Side-chain chemistry in a minibinder against a DUF6194 domain-containing protein

This site on a DUF6194 domain-containing protein mixes nonpolar side chains with exposed loop backbone and charged groups. A binder must cover the greasy surface while compensating any polar group that it strips of water. We compare a ranked series of variants, each made from the template, meaning the best design so far. All structures and binding changes here are computed predictions, not observations.

Target sequence: MTQDEIISFVAAMDGVLTLRPAPGDGSPDVAWGDTFFYYAPDGVVPAAAQPFATIVTKNLPGDATSRLDRPDAHRVNIAAGKEEFTRWTGRPPGGREPATTAPAADDTVVAHPVYAAAGWLAVVNPGPRTRTATAELLSTAHRLARARHERRPGPSGG

Starting template, a helical binder of 83 residues: MNEFDKMIAKALGMSNEEFEQFIKDIAEEFAPDYKNLTQDEVEKLVGLFVKKAKKKGVPPTKAAMVFQYYYPNIAEKLKKAQQ

The predicted pose of the binder on its target:
Amino acid sequence: MTQDEIISFVAAMDGVLTLRPAPGDGSPDVAWGDTFFYYAPDGVVPAAAQPFATIVTKNLPGDATSRLDRPDAHRVNIAAGKEEFTRWTGRPPGGREPATTAPAADDTVVAHPVYAAAGWLAVVNPGPRTRTATAELLSTAHRLARARHERRPGPSGG
Amino acid sequence: MNEFDKMIAKALGMSNEEFEQFIKDIAEEFAPDYKNLTQDEVEKLVGLFVKKAKKKGVPPTKAAMVFQYYYPNIAEKLKKAQQ
């Protein structure tokens, strides 16, 4: 799946706000070229809310395990929840993570290299092996984010 | 400060010294034990990060985005502060 395919798929879901930070929009330069997906049906993201999925396109200093310096390379990061995290990794989130993680293979669902404890999964360059799984995981993350939003104490939950 | 910390300080519009103090203040003020990162605890940490950054003149949306990149490093600093 290309980045544009992922963005189109997720943006079609109910209540999704898609942010694509770029130079000149006031966003931090570390975020430029990345994509953030929020469940925000009112068009407003609460300051403490986290995205349910992101697409990142750059290695960060000290972390090149996804090899994102290749042309068109991207990693889709998905807040999949404990059930999907356990299904794909064989262990519950929040436990002890393996001390060593091999470089992530393309087109493979793996524990997120950083956010595994919070139940995040990742796929570098989703392709034929993970196209269906990536779409299903994104749909699950959207459903969970919607449920969290509807349970949040806020103007409606007063 | 490592190269990543310097990049994040720049993204927040802080000097390196301001950023070191900013992170130290968050790590000392954050009360929950950070041995396991539940969604609720992460949201509290984001809220604290954004609140402190706003006092430094950083817009909340910008601070929240930067947090997404710095979260692993702040979790490590909390671990050290709580040992």

We begin with L37V and Y69R. The binder's loop residue Leu37 grazes target Ala117 and Ala118, while its Tyr69, in helix 4, lies against target Val30, Ala31, Phe36 and Leu60 and hydrogen-bonds to Asp34. This design is a weaker predicted hit than the template. Arg69 forms a salt bridge with Asp34 but loses most of the packing and approaches the target's positive Lys58. Both effects may hurt, though Val37 could contribute.

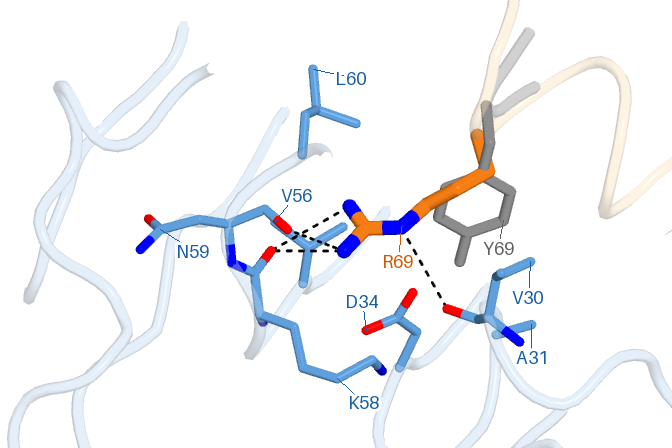
Y69R near target Val30, Asp34 and Lys58, with the old side chain gray, the new one orange and target residues blue. Throughout, dashed lines are the polar contacts of just the one model drawn; the text counts only contacts that most of the models share.

The next design pairs K62I with Y69W, replacing the same tyrosine and a lysine that rests on target Pro28. The model suggests that affinity is lower than before. It cannot place this binder reliably, so no contacts are available to explain the loss.

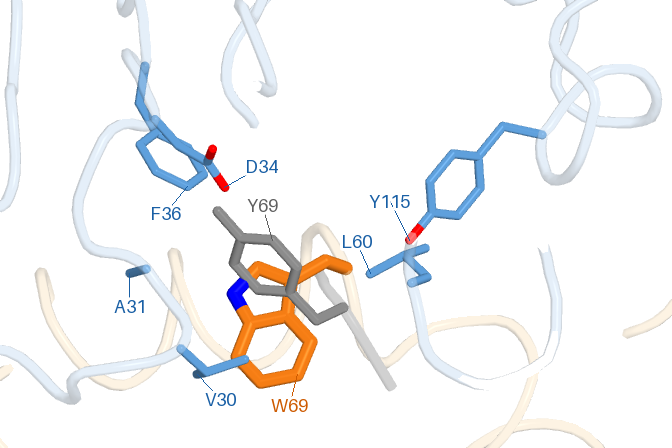
Y69W among target Val30, Asp34, Phe36 and Leu60.

Y69N alone exchanges the ring that meets target Phe36 and Leu60 for a small amide. It yields a binder predicted to grip far less firmly. The bound arrangement is uncertain, but this single mutation shows that the tyrosine matters, probably because it offers both packing and a hydrogen bond.

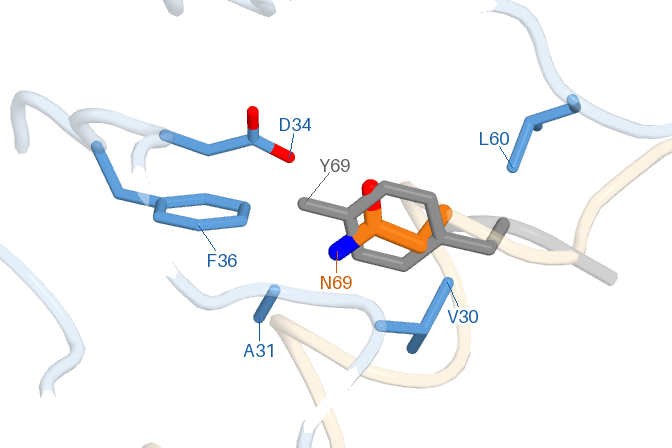
Y69N among target Val30, Asp34, Phe36 and Leu60.

Q68S shortens a glutamine that touches target Phe36 and Pro51 and makes a backbone hydrogen bond to Tyr115. The predicted hit is comparable to the template, which stays. Ser68 keeps the backbone bond and adds a bond to target Gln50, perhaps offsetting the lost packing.

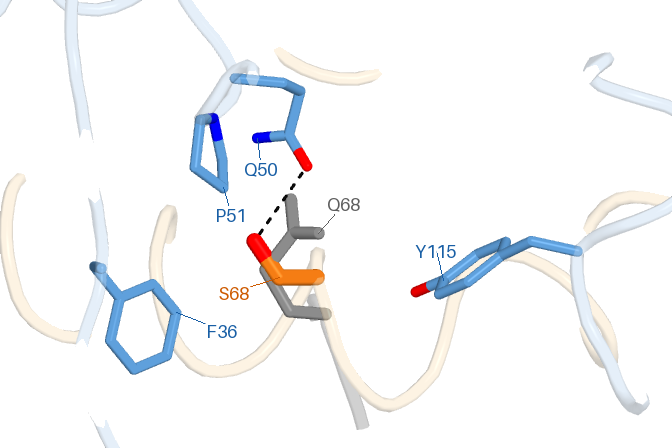
Q68S with target Phe36, Gln50, Pro51 and Tyr115.

In helix 3, E43R reverses the charge of a glutamate paired with target Arg152. Modelled affinity falls. The salt bridge is gone and Arg43 sits near target Arg148, so repulsion is a likely cause.

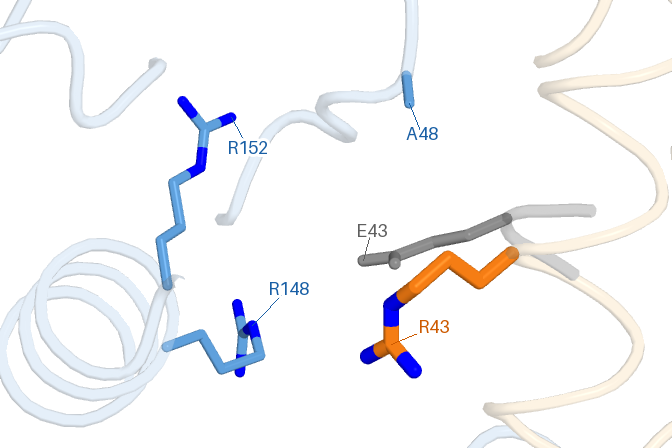
E43R beside target Ala48, Arg148 and Arg152.

Now consider A11S with V46Q. Binder Ala11, in helix 1, skims target Pro28 and Asp29, and binder Val46, in helix 3, rests on target Ala48. This design is expected to grip more firmly and becomes the template. Ser11 remains marginal, whereas Gln46 hydrogen-bonds to the backbone of target Ala47 and Ala49. Binder Gln39 also gains a bond to target Trp120. An amide suits exposed backbone, making Gln46 the likelier contributor, but neither mutation is tested alone.

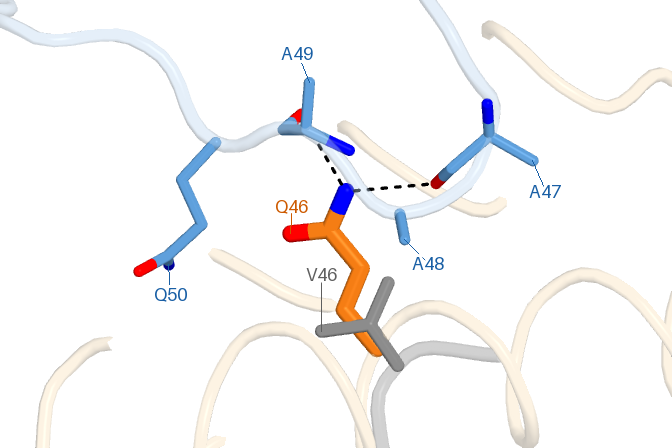
V46Q along target Ala47, Ala48, Ala49 and Gln50.

Q68L and Y69V replace neighbours that both touch target Phe36 and that hydrogen-bond to Gln50 and Asp34, respectively. The result is a far weaker predicted hit. Both side-chain bonds disappear, and Val69 does not reach Phe36. The earlier single mutations point toward position 69 as the main cost.

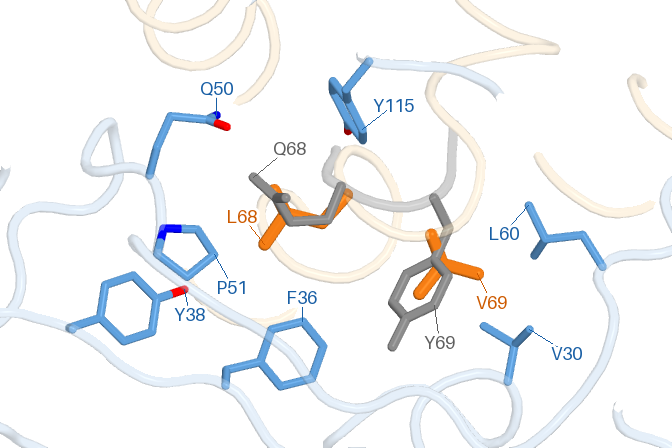
Q68L and Y69V with target Val30, Phe36, Gln50 and Tyr115.

E43V and K62D alter the glutamate, here touching target Gln50 and paired with Arg148, and the lysine over target Pro28. The model puts affinity below the template's. Val43 meets target Ala48 and Asp62 still touches Pro28, but the salt bridge goes, as do binder Gln39's bonds to target Gln50 and Trp120. These polar losses may explain the pair's effect.

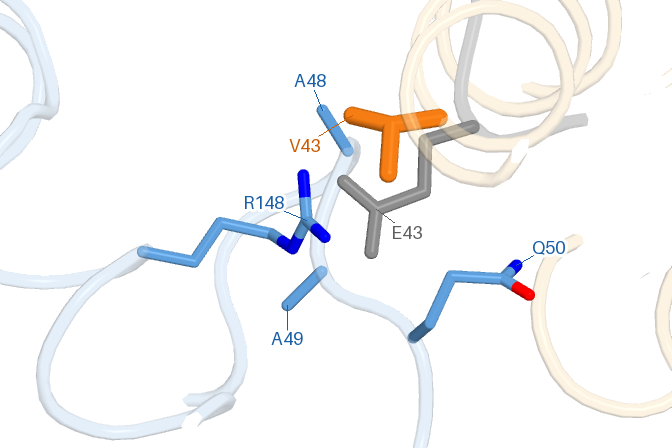
E43V near target Ala48, Gln50 and Arg148.

L37G removes the loop side chain that only brushes target Ala117 and Ala118. The binder is predicted to grip more firmly, and the mutation is carried forward. Gly37 makes a backbone-to-backbone hydrogen bond with Ala118. Glycine's small size and flexibility probably let the main chains meet.

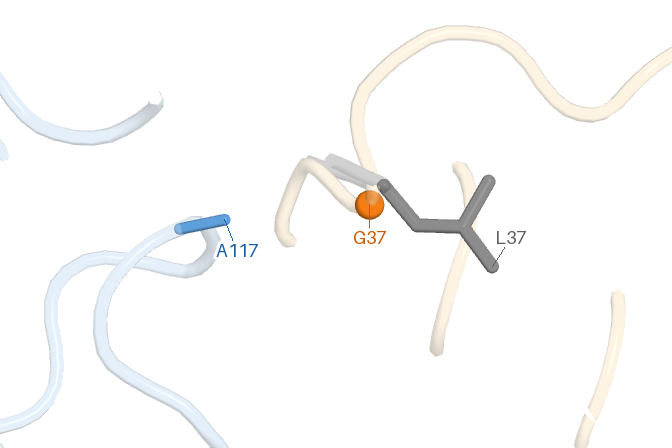
L37G beside target Ala117.

V42W enlarges a helix 3 residue that lies against target Gln50. This binder is a far weaker hit in the prediction. Trp42 reaches target Tyr115, Ala118 and Trp120 as well, while binder Gln68 loses its bond to Gln50. The ring may crowd this polar junction, a reminder that more contact need not help.

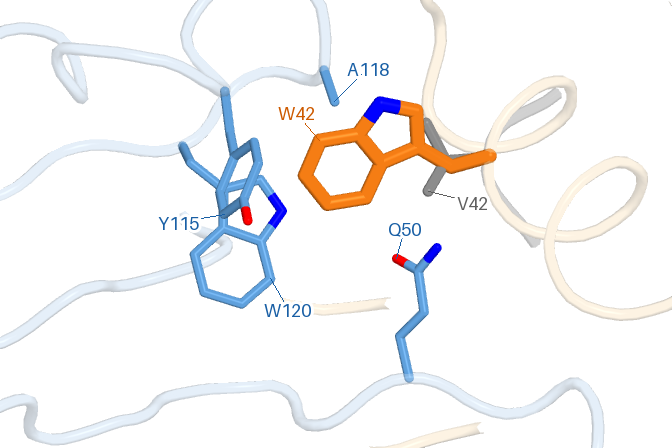
V42W among target Gln50, Tyr115, Ala118 and Trp120.

G37H puts a side chain on the residue bonded to the backbone of target Ala118. The model suggests that affinity drops. His37 leans on target Ala117 and the backbone bond is lost, supporting the idea that this loop needs room for a close approach.

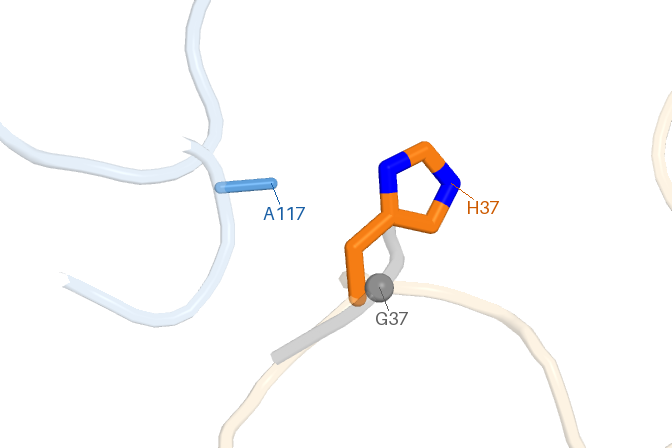
G37H beside target Ala117.

Y71L replaces a helix 4 ring that lies against target Tyr115. The computed grip is less firm than the template's. Leu71 still touches Tyr115, so an aromatic face may simply fit better, although binder Gln39 also loses its bond to target Gln50.

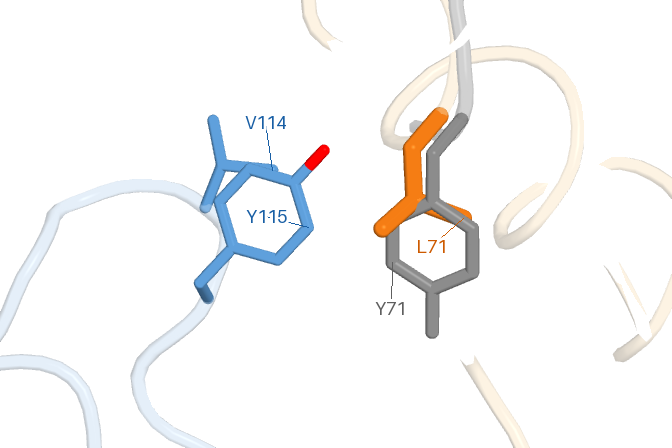
Y71L with target Val114 and Tyr115.

E43D shortens the acid that, in this template, pairs with target Arg148 and Arg152. The design is a stronger predicted hit and becomes the template. Asp43 keeps the Arg148 bridge, nestles against target Ala48 and Ala49, and bonds to the backbone of Gln50. Binder Gln46 and Gly47 gain bonds to the backbone of target Pro46 and Ala47, respectively. The shorter acid seems to draw helix 3 toward this loop without sacrificing charge.

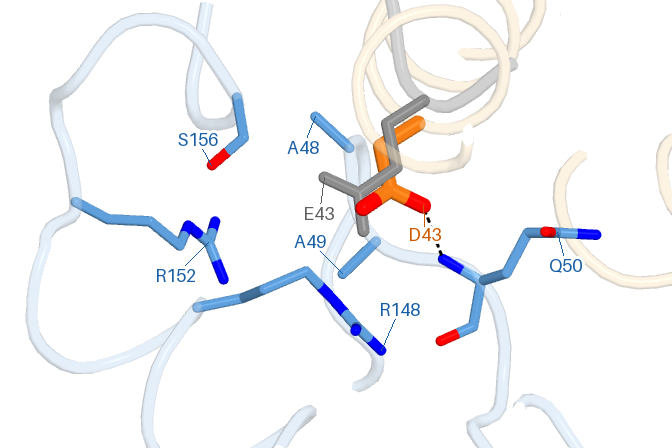
E43D with target Ala48, Ala49, Gln50, Arg148 and Arg152.

D40M removes a helix 3 acid at the fringe of target Arg148 and Arg151. Modelled affinity stays about where it was, and the template is kept. Met40 finds no lasting partner, suggesting that this position contributes little.

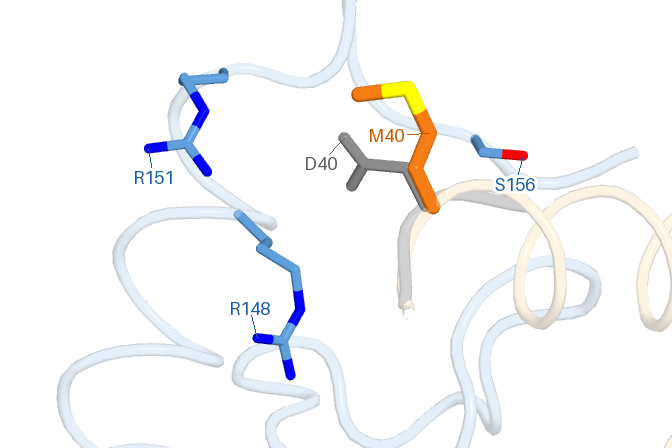
D40M near target Arg148, Arg151 and Ser156.

K62L and F67W change the lysine on target Pro28 and a helix 4 phenylalanine that hardly reaches target Tyr115. Together they yield a looser predicted grip. Leu62 retains Pro28 and Trp67 stays peripheral, but binder Gly47 loses its backbone bond and binder Gln68 its packing against Tyr115. The cost may be indirect and cannot be assigned to either mutation.

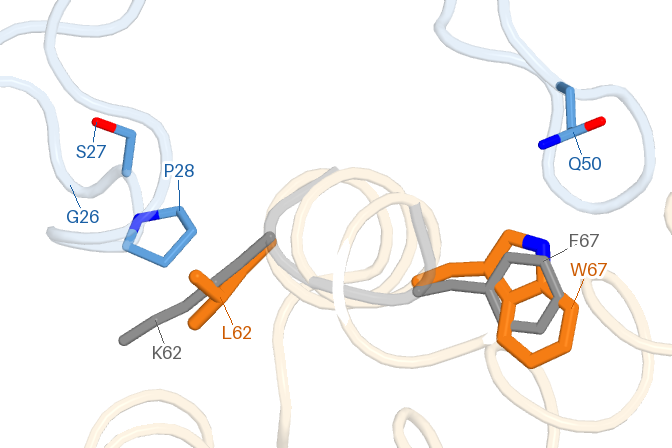
K62L and F67W with target Gly26, Ser27, Pro28 and Gln50.

A64S adds a hydroxyl to a helix 4 residue in slight contact with target Tyr38 and Val45. The predicted hit is comparable, so the template stands. Ser64 hydrogen-bonds to Tyr38, but desolvation and the loss of binder Gly47's backbone bond may cancel the benefit.

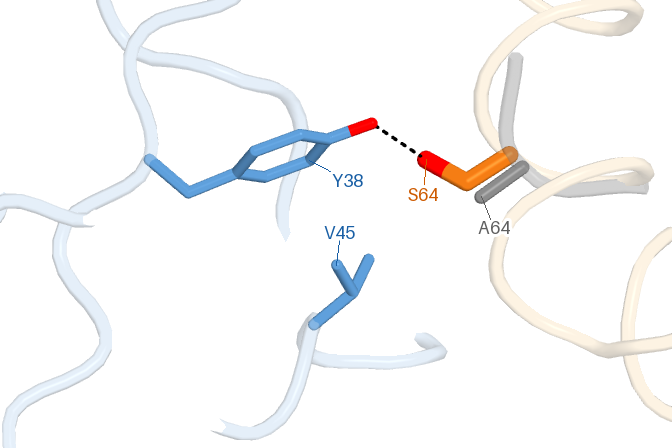
A64S beside target Tyr38 and Val45.

T61P changes a helix 4 threonine that grazes target Leu19 and Val45. The model leaves affinity essentially unchanged, and the mutation is not adopted. Pro61 settles against Val45. Proline is probably tolerated because it sits early in the helix.

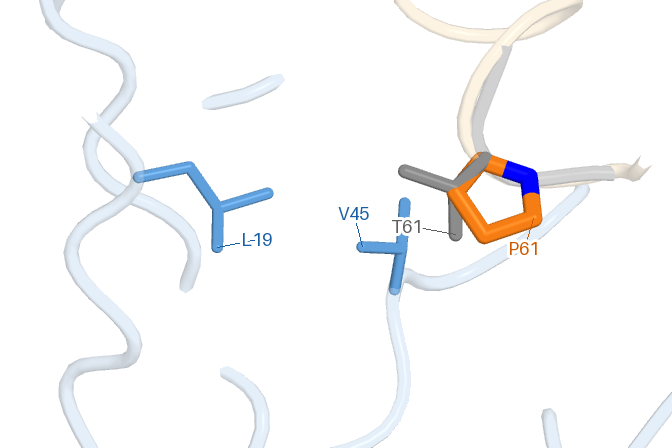
T61P beside target Leu19 and Val45.

G47S and Y69R replace the glycine bonded to target Ala47 and the tyrosine that spans target Phe36, Leu60 and Asp34. The binder is expected to grip far less firmly. Ser47 keeps the backbone bond and touches target Ala48. Arg69 again pairs with Asp34 but abandons Phe36 and Leu60. A salt bridge seems a poor substitute for the ring, though arginine is never tested alone here.

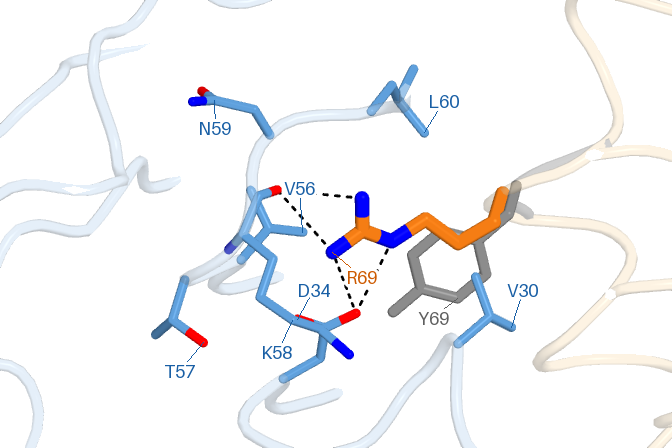
Y69R with target Val30, Asp34, Val56 and Lys58.

The best design overall carries A11S, L37G, E43D and V46Q. It is predicted to bind far better than the start, with a confidently modelled interface.

Its sequence: MNEFDKMIAKSLGMSNEEFEQFIKDIAEEFAPDYKNGTQDEVDKLQGLFVKKAKKKGVPPTKAAMVFQYYYPNIAEKLKKAQQ

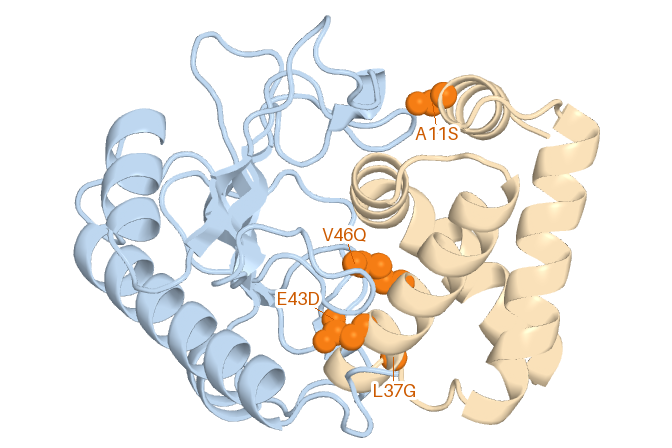
The whole final complex, with the target pale blue, the binder pale orange and side chains that differ from the start as orange spheres.

What does this target want? In binder helix 4, the predictions favor tyrosine at 69, covering the nonpolar patch while bonding to target Asp34, and tyrosine over leucine at 71, against target Tyr115. Binder Met65 also packs broadly but is never varied. Position 68 accepts glutamine or serine, and positions 40, 61 and 64 tolerate the mutations tried.

In helix 3 and the preceding loop, they favor a close approach to target backbone: glycine at 37, a short acid at 43 and, probably, glutamine at 46. They argue against a bulky ring at 42, large side chains at 37, a positive charge at 43, and giving up the binder's Tyr69.